A tyrosine on a loop, offering both an aromatic face and a polar tip, is the most distinctive residue of the site we are looking at. It belongs to our target, a DUF6924 domain-containing protein from Bacteroidota. Every structure here is computed, and every effect on binding is a prediction, with nothing measured.

Here is the target: MKRVILFLIVTVCFYSCNSHNDANNQSNKTASKNEMTKPNDTIIHLPDTKEVLVLRTDFSNDKQWDKICGLITQSVKELGFKPNVEFLSDTKYEGLKKERLLHRNKSYTHLYIFMIDSTTVNHNEHPILCIDLYDHPGESFRAIPSQMWNVENNLSNSNMDFEEFLNEADTDGIFRGLE

And here is the starting design, a helical minibinder of 68 residues: RRRKKLRKIVAFIQRRNPELRDLMEELMERLDPDELVEALREIAREFFDDPEDYDRIMRRLEKVEEDD

That tyrosine is the target's Y108. The binder's first helix lies against nearby T109 and L111 and reaches the charged K50 and E51. All replacements are in the binder, and each mutant is built on and compared with the working design, the best so far.

We begin with R15H/R30N, which is predicted to bind worse than the starting design. In the first helix, R15 lies along the target's T49, K50 and E51 and hydrogen bonds to the T109 backbone, while R30 only grazes the target. The mutant cannot be placed reliably, perhaps because histidine lacks arginine's reach.

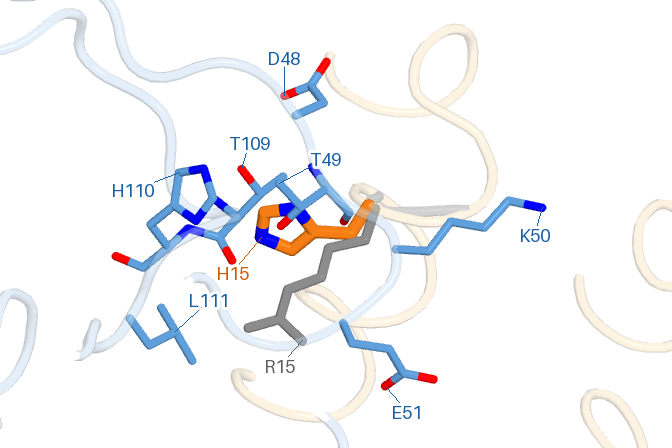
R15H, overlaid on the earlier pose near the target's T49, K50, E51 and T109, with the old side chain gray, the new one orange and the target blue. The close-ups each come from a single predicted structure, whose polar contacts are dashed; the text follows the consensus of the predictions, so the two can differ.

With K8M/R16F/R21L/E35D, predicted binding deteriorates. K8 hydrogen bonds to the target's L155 backbone, and R16 and R21 form salt bridges with its E51 and D48. Hydrophobic side chains can do none of this, which may be why no dependable pose emerges.

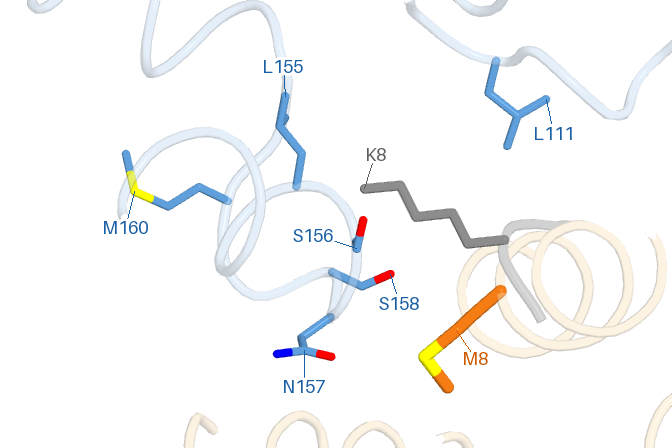
K8M, overlaid on the earlier pose by the target's L111 and L155.

In predicted binding, A11L/L27K is a step backward. A11 rests on the target's L111, and L27 on its I9. The mutant's position is uncertain, but leucine may crowd the first spot, while lysine brings charge to the greasy second.

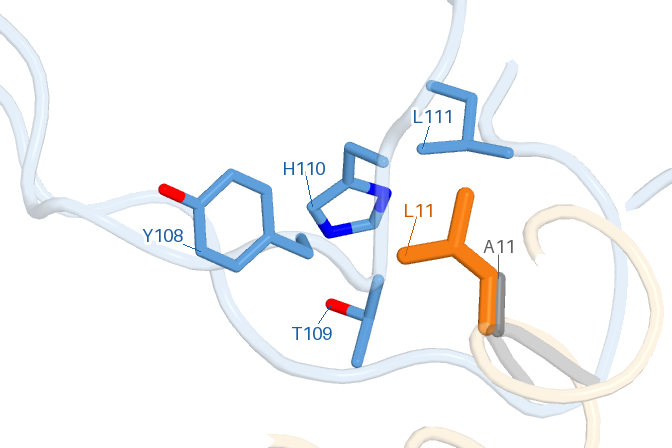
A11L, overlaid on the earlier pose beside the target's L111.

R7P/R21K is predicted to bind better, and becomes the working design. Proline, near the start of the first helix, keeps the contact with the target's Y134 but gives up L111, and K21 preserves the salt bridge to D48. The binder shifts, losing K4's salt bridge but bringing V10 and M28 onto the target's Y108. That added packing may explain the gain.

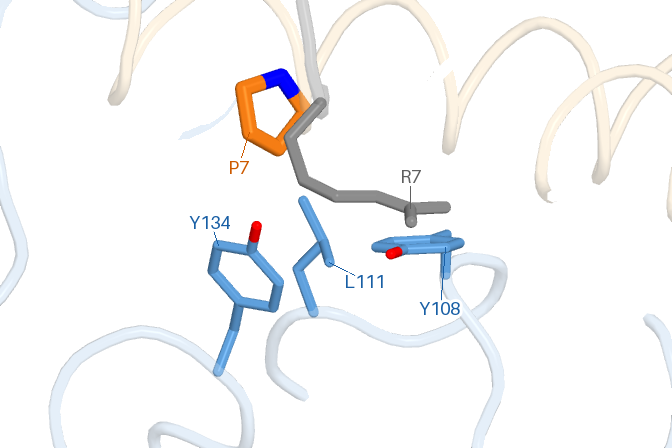
R7P with the target's Y108, L111 and Y134.

With E25I/R56K, modelled binding improves, and we carry both forward. In the second helix, isoleucine touches the target's K106 as well as Y108, plausibly suiting the ring better than a carboxylate does. The binder's Q14 gains hydrogen bonds to the target's S107 and Y108 backbone. Position 56 loses its salt bridge to E51, apparently an affordable cost.

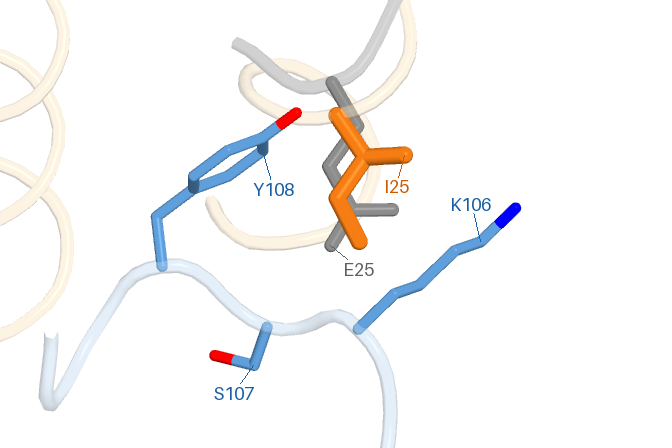
E25I with the target's K106, S107 and Y108.

For Q14M/M28R, the prediction is a step backward. Both new side chains still touch the target's Y108, but methionine cannot reproduce glutamine's hydrogen bonds to S107, Y108 and T109. Losing them is a plausible cause, though the binder's V10 also leaves the ring.

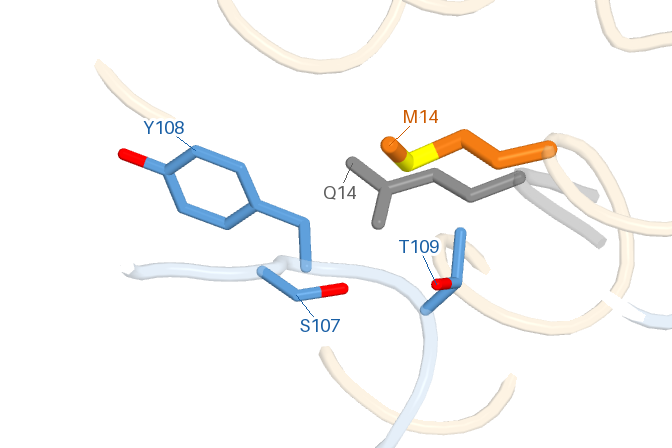
Q14M with the target's S107, Y108 and T109.

R16K/D32P is expected to bind far worse than the working design. R16 hydrogen bonds to the target's K50 backbone and pairs with E51, whereas D32 sits in a binder loop with no lasting contact. No trustworthy pose remains. Lysine keeps the charge, and proline could distort the loop, so we cannot assign the blame.

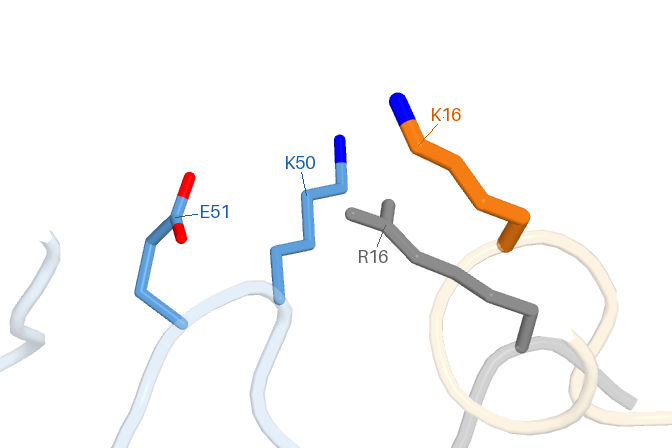
R16K with the target's K50 and E51.

With P7G/K8L, predicted binding deteriorates sharply, and the binder's placement becomes unclear. Glycine leaves no side chain for the target's Y134 and may loosen the helix. Leucine might imitate K8's packing against the target's L111, but has no amine for the L155 backbone.

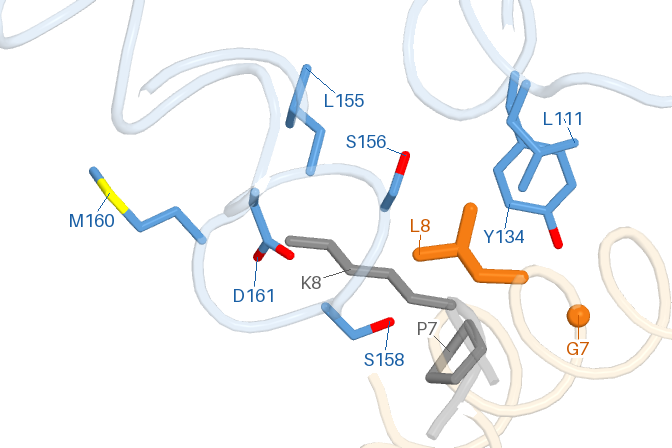
K8L and P7G with the target's L111, Y134 and L155.

A11M/K21W is a large predicted step backward, again without a convincing pose. Methionine asks for much more room against the target's L111 than alanine does, and tryptophan cannot form a salt bridge with D48. Either could be responsible.

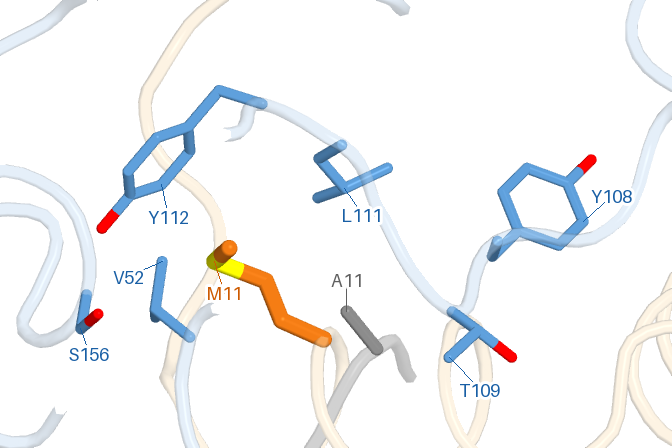
A11M, overlaid on the earlier pose near the target's T109 and L111.

I13V/E26D/E42Q/R60L is predicted to bind far better, and is our new working design. D26 gains a hydrogen bond to the target's S16, and the now neutral Q42 settles against hydrophobic I9, which glutamate only brushes. L60 trades a hydrogen bond to the target's S156 backbone for packing on N157, while the binder's K63 gains hydrogen bonds to N157 and N159. V13, like isoleucine before it, stays off the interface. No single replacement can claim the credit.

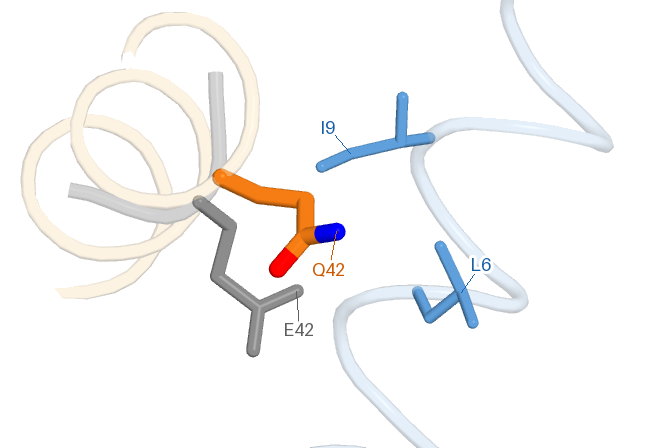
E42Q with the target's L6 and I9.

With P7M/R16K/R30T/V37A, computed binding deteriorates. Methionine adds the target's Y108 to proline's contacts, now L111 and Y134. But K16 keeps only the E51 salt bridge, dropping the K50 hydrogen bond, and T30 loses the contact with the target's V12. Position 37 touches the target in neither form. The losses may outweigh the extra packing.

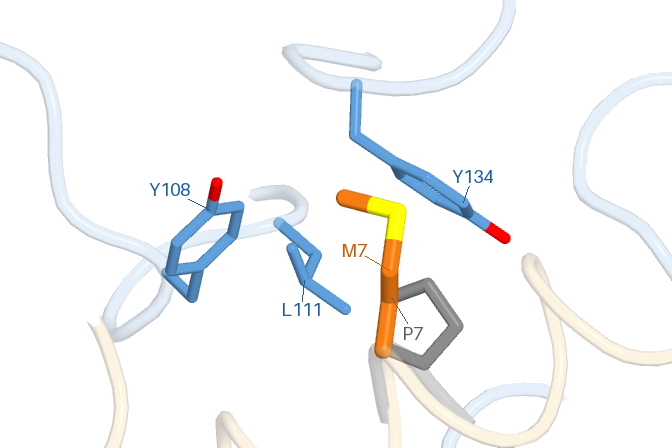
P7M with the target's Y108, L111 and Y134.

R16K/R59M is neither a predicted gain nor a loss, so the working design stays. In a shifted pose, lysine manages both of arginine's bonds, to the target's K50 and E51, and M59 finds N157. The binder's K8 gains a salt bridge to D161, while D26 loses its hydrogen bond and R30 its packing. These changes may simply cancel.

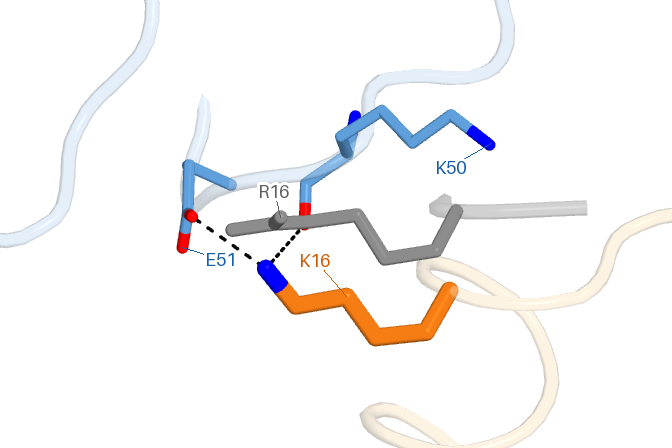
R16K with the target's K50 and E51.

R16K/P51E is predicted to bind worse. Lysine again holds the target's K50 and E51, and the binder's position 51 makes no lasting contact before or after. D26 and R30 lose the same interactions as in the previous mutant, so the contacts alone do not clearly explain the decline.

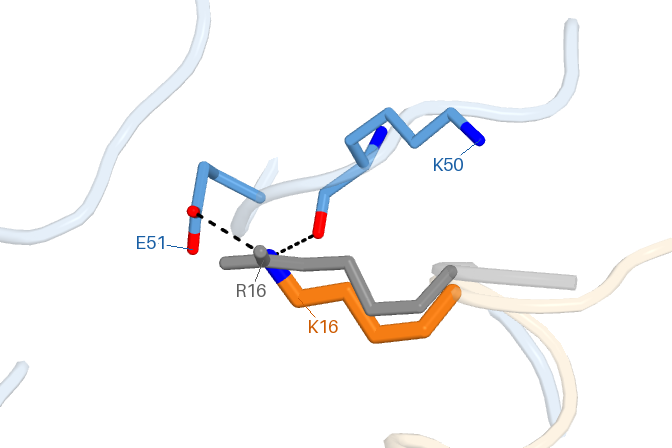
R16K beside the target's K50 and E51.

With R16E/L27Y, expected binding deteriorates greatly, and no pose can be trusted. Glutamate would face the target's E51 with the same charge, probably turning attraction into repulsion. Tyrosine also adds bulk where L27 rests on the target's V12.

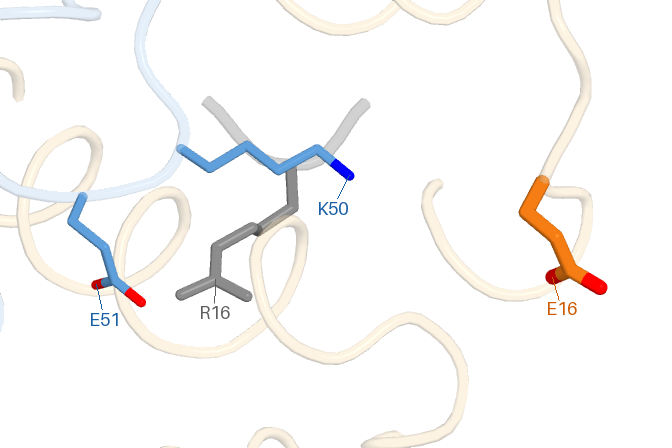
R16E, overlaid on the earlier pose by the target's K50 and E51.

P7V/R59M is a predicted improvement, and we keep both. Valine touches the target's Y108 in addition to L111 and Y134, a sensible match for these hydrophobic side chains. M59 only skims the target's N157, and D26 loses its hydrogen bond. Valine looks the likelier contributor, although methionine makes the same contacts at position 7 in a mutant that fares worse, so the companion replacements may matter too.

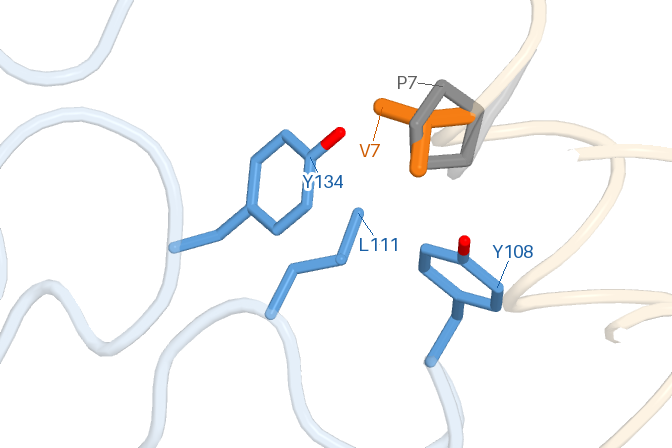
P7V with the target's Y108, L111 and Y134.

R16N/E38W is expected to bind far worse. Short, neutral asparagine hardly reaches the target's K50 and loses both the backbone hydrogen bond and the E51 salt bridge. The pose shifts, and W38 finds the target's I9 and V12, but that packing does not appear to compensate.

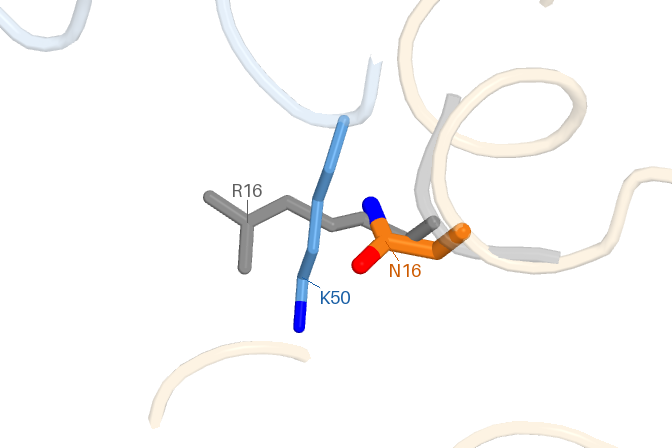
R16N near the target's K50, with the old binder overlaid on the new pose.

The best design overall is therefore the one from P7V/R59M, predicted to bind far better than the start and to have a well-defined interface. It carries R7V/I13V/R21K/E25I/E26D/E42Q/R56K/R59M/R60L.

Here is its sequence: RRRKKLVKIVAFVQRRNPELKDLMIDLMERLDPDELVEALRQIAREFFDDPEDYDKIMMLLEKVEEDD

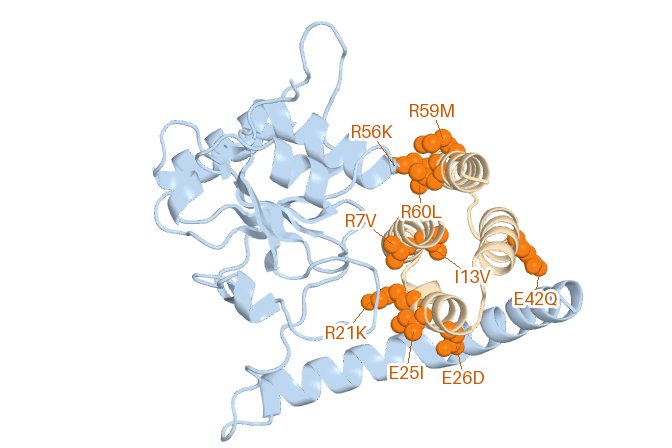
The whole final complex, with the target pale blue, the binder pale orange and the side chains that differ from the start as orange spheres.

So what does this target want? Replacements come in groups, so these are inferences, but the predictions favor hydrophobic side chains around its Y108, supplied by the binder's V7, V10, I25 and M28, with a small alanine at 11 against the target's L111. They also favor polar anchors on the binder: Q14 for the Y108 and T109 backbone, K8 for the L155 backbone and D161, and a long R15 along T49 to E51. Binder positions 16 and 21 suit positive charges, facing the target's E51 and D48, with arginine the safer choice at 16. Along the edge, the binder's L60 and K63 engage the target's N157.

The predictions argue against bulk at binder position 11, a neutral or acidic residue at 16, and trading the hydrogen bonds and salt bridges at 8, 14 and 21 for hydrophobic contact alone.